Q: The target is the DUF4367 domain-containing protein from Faecalibacterium: IEMQLTYQMDGEPLEQLPNGYSDHYVPDGFERDYERGYDNEISFLHAYVDANDKSIFYYVDCSVIQDYGQIETFDNEHTVYERIKVGTADATLGTNNSGGRTGYVLVWEKDGISHTIIGKISREELLRIAESIS
The starting antibody Fv, numbered sequentially along each chain, is: VH: EVQLVQSGAEVKKPGESLKISCKGSGYTDDNYYTGWVRQMPGKGLEWMGIILPIFSYIRYSPSFQGQVTISADKSITTAYLQWSSLKASDTAMYYCARNRFRLGLDYWGQGTLVTVSS VL: DIVMTQTPLSSPVTLGQPASISCRSSQSLLNRYGKNVLSWLQQRPGQPPRLLIYDASNRFSGVPDRFSGSGAGTDFTLKISRVEAEDVGVYYCMQDVRLPFTFGGGTKVEIK

Folding the sequences together gives this model.
């Protein structure tokens, strides 16, 4: 059981992420975990962990969408999905309450770039992170 | 100590379905990726994809997208690799590994040999 | 995709003598933090791979110091200073700086 998002390009993919493209807001108490993730010209995955509780974390995953498209799949059994906005972009927000702490996934596409934020952070902080990506 | 234990070897016929498993233990936290790697007989290693068990977030290698399904059950710390219809060309050893990205694939399962023949 | 090319394909070595394995990538493996994101794996006969080296030059826990990695950018080397019988197997380089992650074709080390 899974929810699937598919991204397709109508034209030529970007050759790379815009210069300096990244998340620019980190919630108080979170530290970058450089042992997890990657970072290159067309994609990054940034991992953050709460300084006092390693079970509290989030990831920011951005990638240039390729001409063969991109499929991302997510849990649909324990997660409730809704449509929201990140700036002017349509986004999908998933909420999972099956653990001890609520988890969220936020997914949207803008200007040929896919964006995914996953983690156990508040909805408000997740949206601030999303709005900081540029 | 981190350990990854895979399900046992499989002998199947073309067209049959199959789901193999990879159970992890000894993790100090639950924010990890599990990767799947194929090794065809006498050949090298091929990265198939990764899954983060929270939300079952999956990224596939383009070569394997649509060919296999990766999934996980977080409640028992287990990742899965499955085929809806096996082909003889799926005959291979399949490994799972903990993916630490920059720090590499640091712990590996023992492998699951899948043999598909008529 | 980043293509990883290993040479030689086979390296027969006399016990106690050094071995050297080369890995070349089609693109730089240097990430935005100045790390060369390349791993070396060892696969002994009949066993799963195991991690030897990460970040091009760092030995993973429990790996003997006769194994050393070096290189930067697109050119990397794994050296075994004194080959022992237990070092027989296939060695792979791997990049995980850019999806999809890719492996070199492997280098077989054997005792002659």
């Amino acid at each position: 059981i899974e929810m699937q998002l598919t991204y397709q390009m109508d034209g030529e993919p970007l050759e790379q992420l815009p210069n300096g493209y990244s998340d620019h807001y980190v919630p108080d108490g979170f530290e970058r975990d450089y042992e997890r993730g990657y970072d290159n010209e067309i994609s990054f995955l940034h991992a953050y962990v709460d300084a006092n509780d390693k079970s509290i974390f989030y990831y920011v995953d951005c990638s240039v969408i390729q001409d063969y498209g991109q499929i991302e799949t997510f849990d649909n059994e324990h997660t409730v999905y809704e449509r929201i906005k990140v700036g002017t972009a349509d986004a999908t927000l998933g909420t999972n309450n099956s653990g001890g702490r609520t988890g969220y996934v936020l997914v949207w596409e803008k200007d040929g770039i896919s964006h995914t934020i996953i983690g156990k952070i508040s909805r408000e902080e997740l949206l601030r992170i999303a709005e900081s990506i540029s | 100590e981190v350990q990854l234990v895979q399900s046992g070897a499989e002998v199947k016929k073309p067209g049959e379905s199959l789901k193999i498993s990879c159970k992890g233990s000894g993790y100090t936290d639950d924010n990890y990726y599990t990767g799947w790697v194929r090794q065809m007989p006498g050949k090298g290693l091929e990265w198939m994809g990764i899954i983060l068990p929270i939300f079952s977030y999956i990224r596939y290698s383009p070569s394997f997208q649509g060919q296999v399904t990766i999934s996980a059950d977080k409640s028992i710390t287990t990742a899965y690799l499955q085929w809806s219809s096996l082909k003889a060309s799926d005959t291979a050893m399949y490994y799972c590994a903990r993916n630490r990205f920059r720090l590499g694939l640091d712990y590996w399962g023992q492998g699951t040999l899948v043999t598909v023949s008529s | 995709d980043i293509v990883m090319t290993q040479t030689p394909l086979s390296s027969p070595v006399t016990l106690g003598q050094p071995a050297s394995i080369s890995c070349r990538s089609s693109q730089s493996l240097l990430n935005r933090y100045g790390k060369n994101v390349l791993s070396w794996l060892q696969q002994r006969p009949g066993q799963p791979p195991r991690l030897l080296i990460y970040d091009a030059s760092n030995r993973f826990s429990g790996v003997p110091d006769r194994f050393s990695g070096s290189g930067a950018g697109t050119d990397f080397t794994l050296k075994i200073s004194r080959v022992e019988a237990e070092d027989v197997g296939v060695y792979y380089c791997m990049q995980d700086v850019r999806l999809p992650f890719t492996f070199g074709g492997g280098t077989k080390v054997e005792i002659k």

A: All structures and outcomes here are computed predictions, not measurements.

Q: With H: and L: marking the antibody's heavy and light chains, and target residues unprefixed, what does L:tyrosine 33 to glutamate do?

A: It brings a large predicted gain and becomes the working design. In CDR-L1, the tyrosine hydrogen-bonds to Arg32 and Asp39. Glutamate forms a salt bridge with Arg32, while neighboring L:Arg32 adds hydrogen bonds to the target backbone. These probably outweigh the like charge of nearby Asp39.

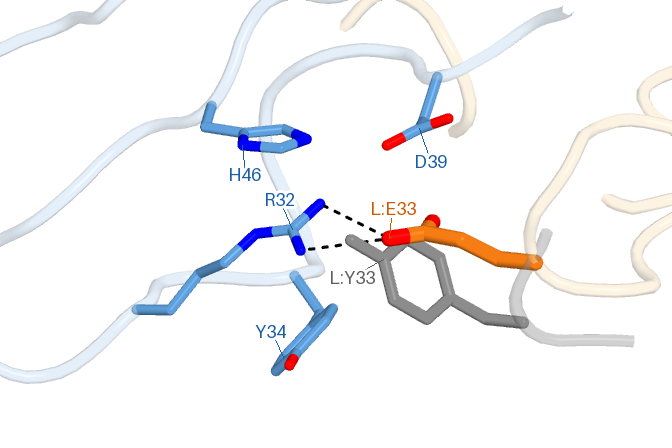
L:tyrosine 33 (gray) to glutamate (orange), with target Arg32, Tyr34 and Asp39 in blue. The close-ups each come from a single predicted structure, whose polar contacts are dashed; only those that persist from model to model count as bonds in the text.

Q: What about H:phenylalanine 55 to serine, in CDR-H2?

A: The modelled interaction gets much weaker. Phenylalanine nestles among Thr79, Asn96, Tyr104, Val105 and Ile118, with a backbone hydrogen bond to Asp75. Serine only grazes the target and seems too small to fill that space.

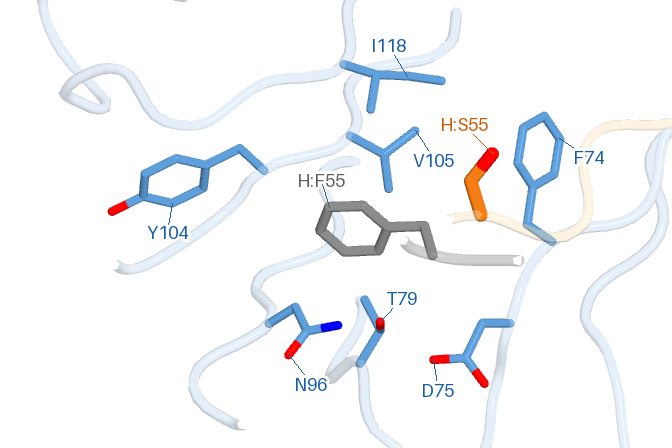
H:phenylalanine 55 to serine, with Asp75, Tyr104 and Ile118.

Q: And H:phenylalanine 55 to tyrosine?

A: This is a large predicted loss. The ring moves toward Phe57 and Gly119, giving up Tyr104, Val105 and the Asp75 bond. The original niche may not accommodate a hydroxyl.

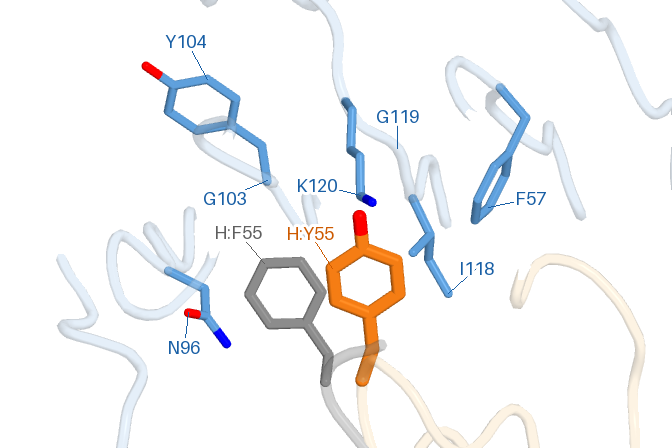
H:phenylalanine 55 to tyrosine, with Phe57, Tyr104 and Gly119.

Q: H:phenylalanine 55 to proline?

A: It is expected to hurt badly. Only the Ile118 contact survives at this position, plausibly because proline has neither an aromatic ring nor a backbone NH.

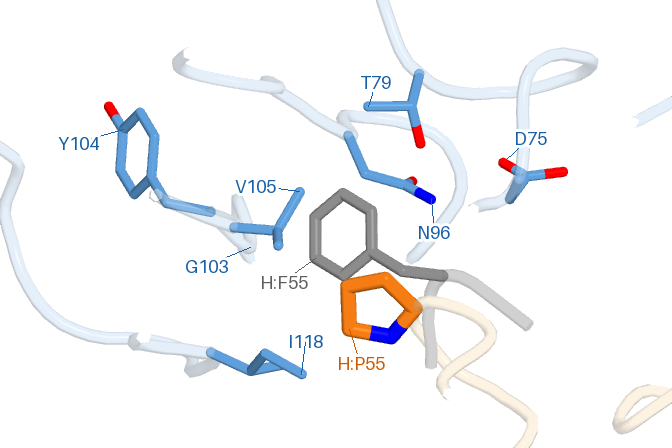
H:phenylalanine 55 to proline, with Asp75, Val105 and Ile118.

Q: In CDR-H3, how does H:phenylalanine 101 to leucine fare?

A: Predicted affinity is about unchanged, so phenylalanine stays. Leucine loses Tyr38 but still rests against Gly37 and Leu45, which apparently suffices.

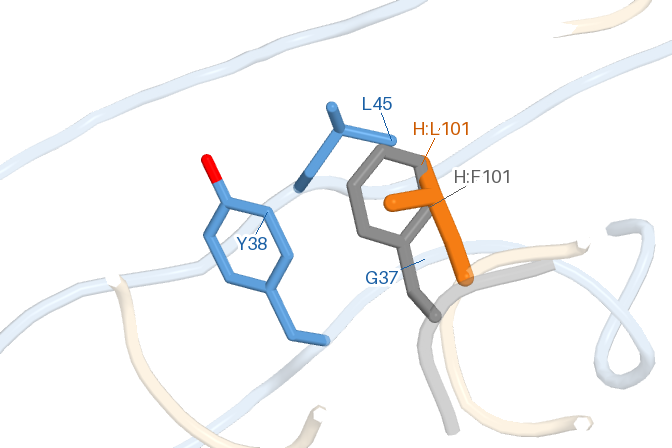
H:phenylalanine 101 to leucine, with Gly37, Tyr38 and Leu45.

Q: What of H:tyrosine 33 to phenylalanine, in CDR-H1?

A: This replacement is expected to help and joins the working design. Both rings lie against Leu45 and Tyr59, and nearby H:Asn31 now packs against Arg36 and Tyr59. The hydroxyl has no target partner, so removing it may suit this hydrophobic patch.

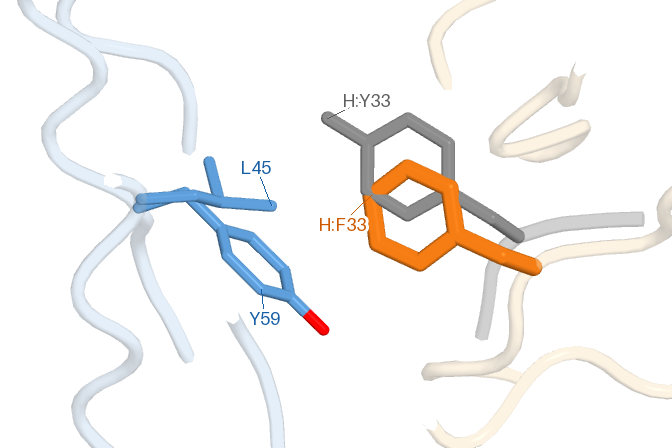
H:tyrosine 33 to phenylalanine, with Leu45 and Tyr59.

Q: And H:arginine 102 to lysine, in CDR-H3?

A: It is expected to reduce affinity. Both residues hydrogen-bond to the Tyr34 backbone, but lysine brings its charge near Arg32, and H:Arg100 loses its salt bridge with Glu35. Either change could be responsible.

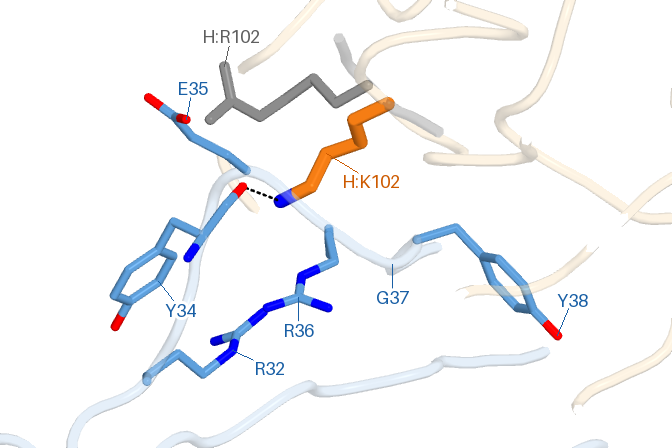
H:arginine 102 to lysine, with Arg32, Tyr34 and Glu35.

Q: Next door, H:leucine 103 to serine?

A: The modelled interaction stays about level, and leucine is kept. Packing against Glu35 gives way to hydrogen bonds with its backbone, seemingly an even trade.

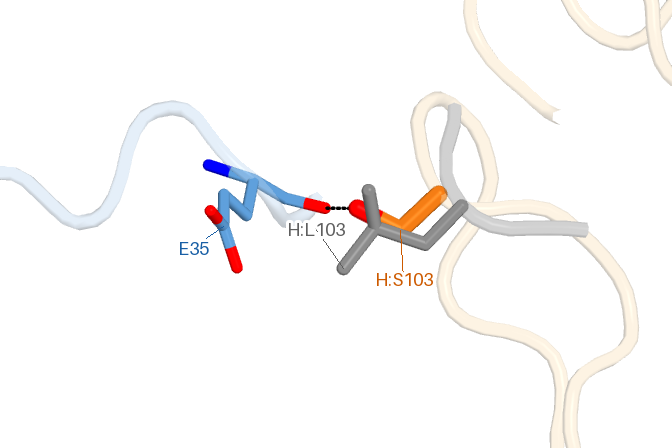
H:leucine 103 to serine, beside Glu35.

Q: What does H:phenylalanine 55 to tyrosine do in the current working design?

A: This time there is little predicted change, and phenylalanine remains. Its ring now already sits by Phe57, Ile118 and Gly119, where tyrosine also fits, adding a hydrogen bond to the Lys120 backbone. The hydroxyl's cost therefore seems to depend on where the ring starts.

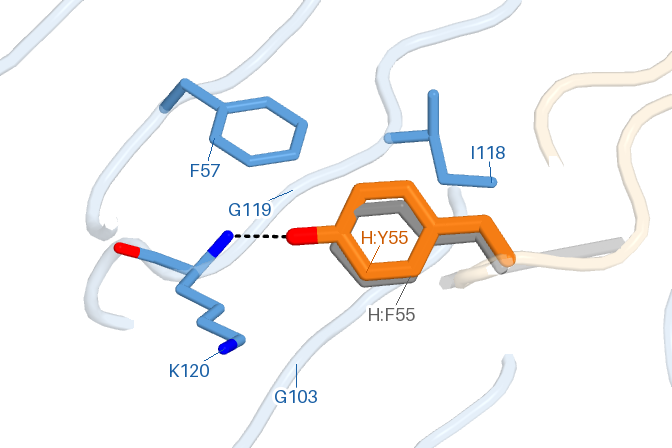
H:phenylalanine 55 to tyrosine, with Phe57, Ile118 and Lys120.

Q: Suppose H:phenylalanine 33 to valine comes with L:leucine 99 to isoleucine, in CDR-L3?

A: The pair gives a predicted loss. Isoleucine keeps leucine's contact with Tyr38, whereas valine loses Leu45 and hardly reaches Tyr59. The missing ring is the likelier cause, though neither replacement is tested alone.

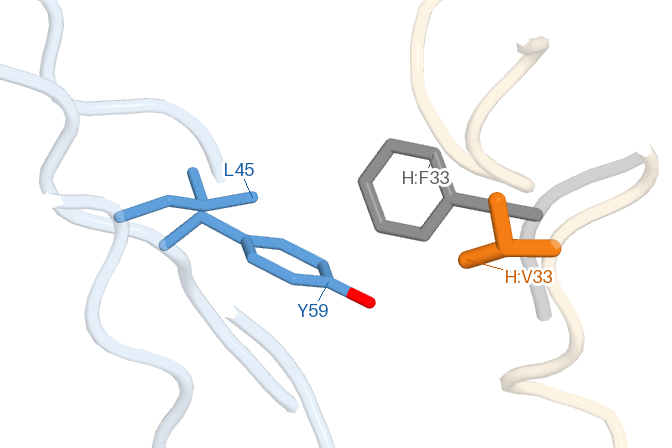
H:phenylalanine 33 to valine, with Leu45 and Tyr59.

Q: How about H:phenylalanine 101 to tyrosine?

A: Affinity is expected to fall sharply. Tyrosine hydrogen-bonds to the backbones of Glu35 and Asp39 but leaves Leu45. Since phenylalanine and the tolerated leucine both touch Leu45, that hydrophobic contact appears to matter more.

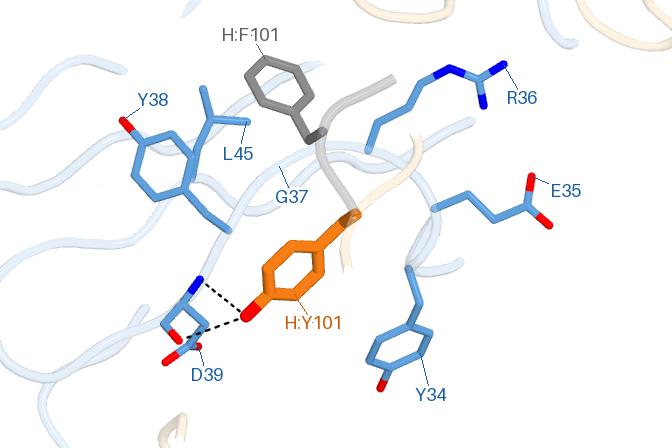
H:phenylalanine 101 to tyrosine, with Glu35, Asp39 and Leu45.

Q: And H:asparagine 31 to aspartate, in CDR-H1?

A: The modelled interaction gets weaker. Asparagine packs against Arg36, Phe57 and Tyr59 and hydrogen-bonds to Arg36 and Tyr59. Aspartate manages only Phe57 and a backbone hydrogen bond to Tyr59, perhaps because a charge fits this spot less well than a neutral amide.

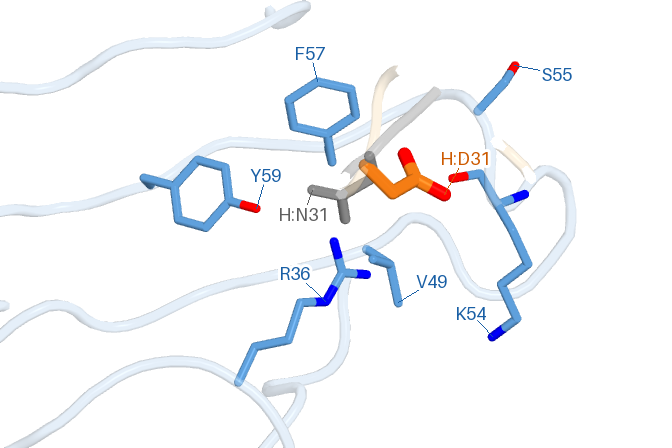
H:asparagine 31 to aspartate, with Arg36, Phe57 and Tyr59.

Q: What if a CDR-L1 variant combines L:asparagine 31 to tyrosine and L:arginine 32 to threonine?

A: A large predicted loss follows. Where asparagine only brushes Asp39, tyrosine leans on it and hydrogen-bonds to Arg32. However, threonine makes no lasting contact, forfeiting arginine's salt bridge and backbone bond with Asp39, and L:Glu33 loses its bridge to Arg32. The broken charge pairs probably dominate, but the two replacements cannot be separated.

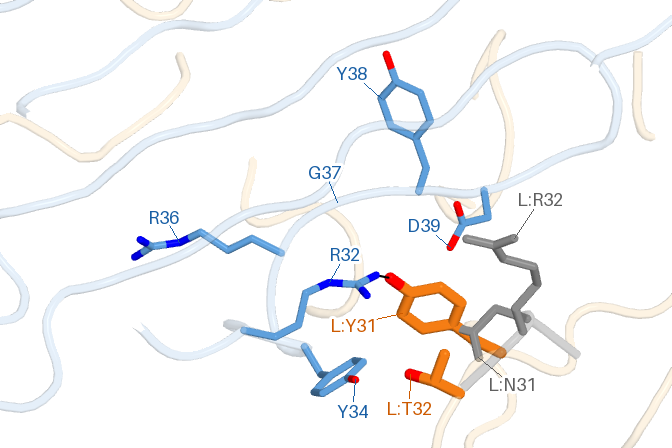
L:asparagine 31 to tyrosine and L:arginine 32 to threonine near Arg32 and Asp39, with the old binder overlaid on the new pose.

Q: Back in CDR-H2, H:isoleucine 58 to proline?

A: It is expected to hurt. Both residues merely skim Thr73, so their contacts do not explain the result.

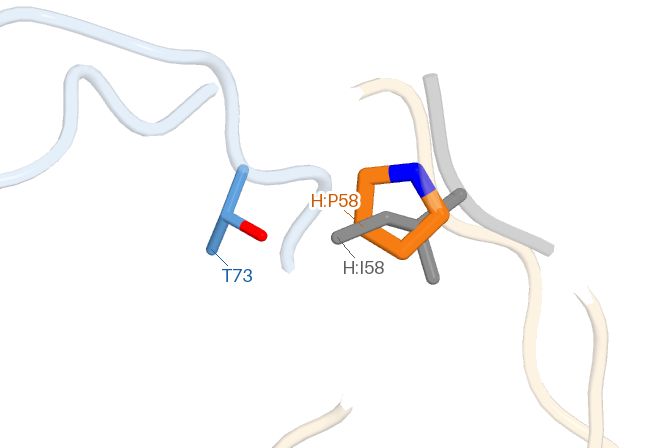
H:isoleucine 58 to proline, beside Thr73.

Q: And H:isoleucine 54 to glutamate together with H:isoleucine 58 to threonine?

A: This variant is expected to enhance affinity and becomes the working design. Glutamate keeps the Phe57 contact and adds a salt bridge with Lys120. Threonine turns a glancing touch on Thr73 into backbone and side-chain hydrogen bonds. Nearby, H:Arg59 pairs with Glu72 and H:Phe55 regains its Asp75 bond. Either replacement, or both, may supply the gain.

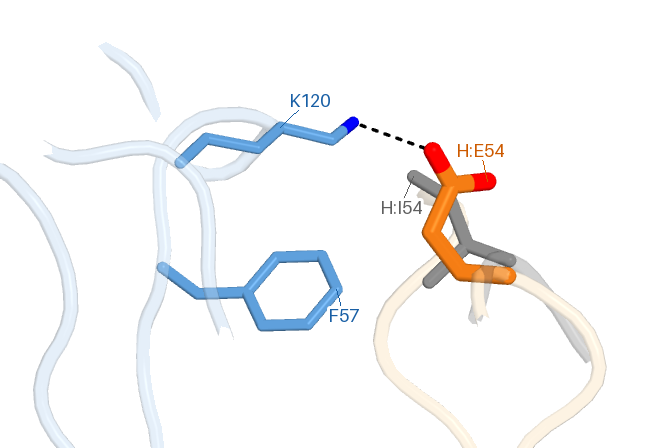
H:isoleucine 54 to glutamate, with Phe57 and Lys120.

Q: In the same loop, H:tyrosine 57 to lysine?

A: The modelled interaction becomes far weaker. Tyrosine hydrogen-bonds to Asp61 and lies against Glu72, Phe74, Thr116 and Ile118. Lysine forms a salt bridge with Asp61 but loses Glu72 and Thr116, while H:Asp30 loses its bridge to Lys120. The new charge pair apparently cannot replace the ring's broad packing.

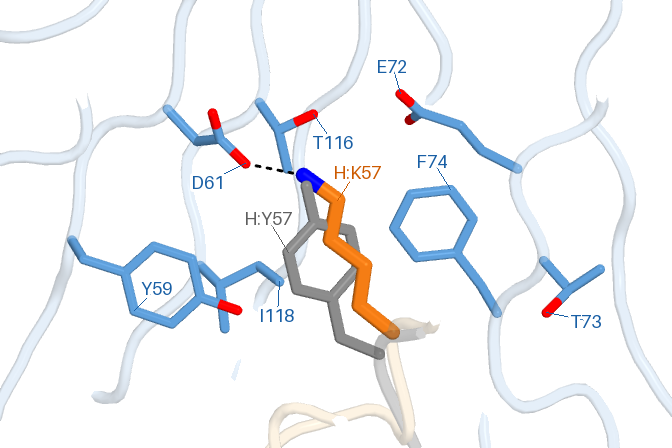
H:tyrosine 57 to lysine, with Asp61, Glu72, Phe74 and Thr116.

Q: Which design comes out best overall?

A: The one carrying L:Glu33, H:Phe33, H:Glu54 and H:Thr58, a large predicted gain over the start with a confidently modelled interface: VH: EVQLVQSGAEVKKPGESLKISCKGSGYTDDNYFTGWVRQMPGKGLEWMGIILPEFSYTRYSPSFQGQVTISADKSITTAYLQWSSLKASDTAMYYCARNRFRLGLDYWGQGTLVTVSS VL: DIVMTQTPLSSPVTLGQPASISCRSSQSLLNREGKNVLSWLQQRPGQPPRLLIYDASNRFSGVPDRFSGSGAGTDFTLKISRVEAEDVGVYYCMQDVRLPFTFGGGTKVEIK

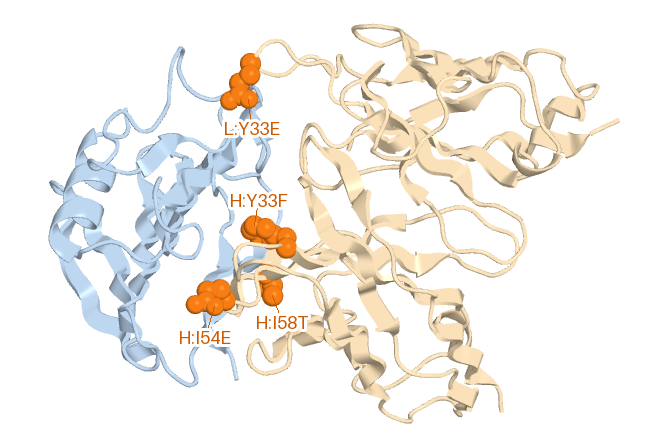
The whole final complex, target pale blue and binder pale orange, with side chains that differ from the start as orange spheres.

Q: What does this target want from a binder?

A: The predictions favor hydrophobic packing from the heavy chain: H:Phe33 against Leu45 and Tyr59, an aromatic ring at H:55 near Ile118, H:Tyr57 reaching Phe74 and Asp61, and phenylalanine or leucine at H:101 against Leu45.

Around these, they favor matched charges and hydrogen bonds: L:Glu33 with Arg32, L:Arg32 with Asp39, neutral H:Asn31 with Tyr59 and, judged together, H:Glu54 with Lys120 and H:Thr58 with Thr73.

They disfavor serine at H:55, proline at H:55 or H:58, lysine at H:57 or H:102, aspartate at H:31 and tyrosine at H:101. At H:55, phenylalanine is safer than tyrosine, whose predicted cost depends on the surrounding design.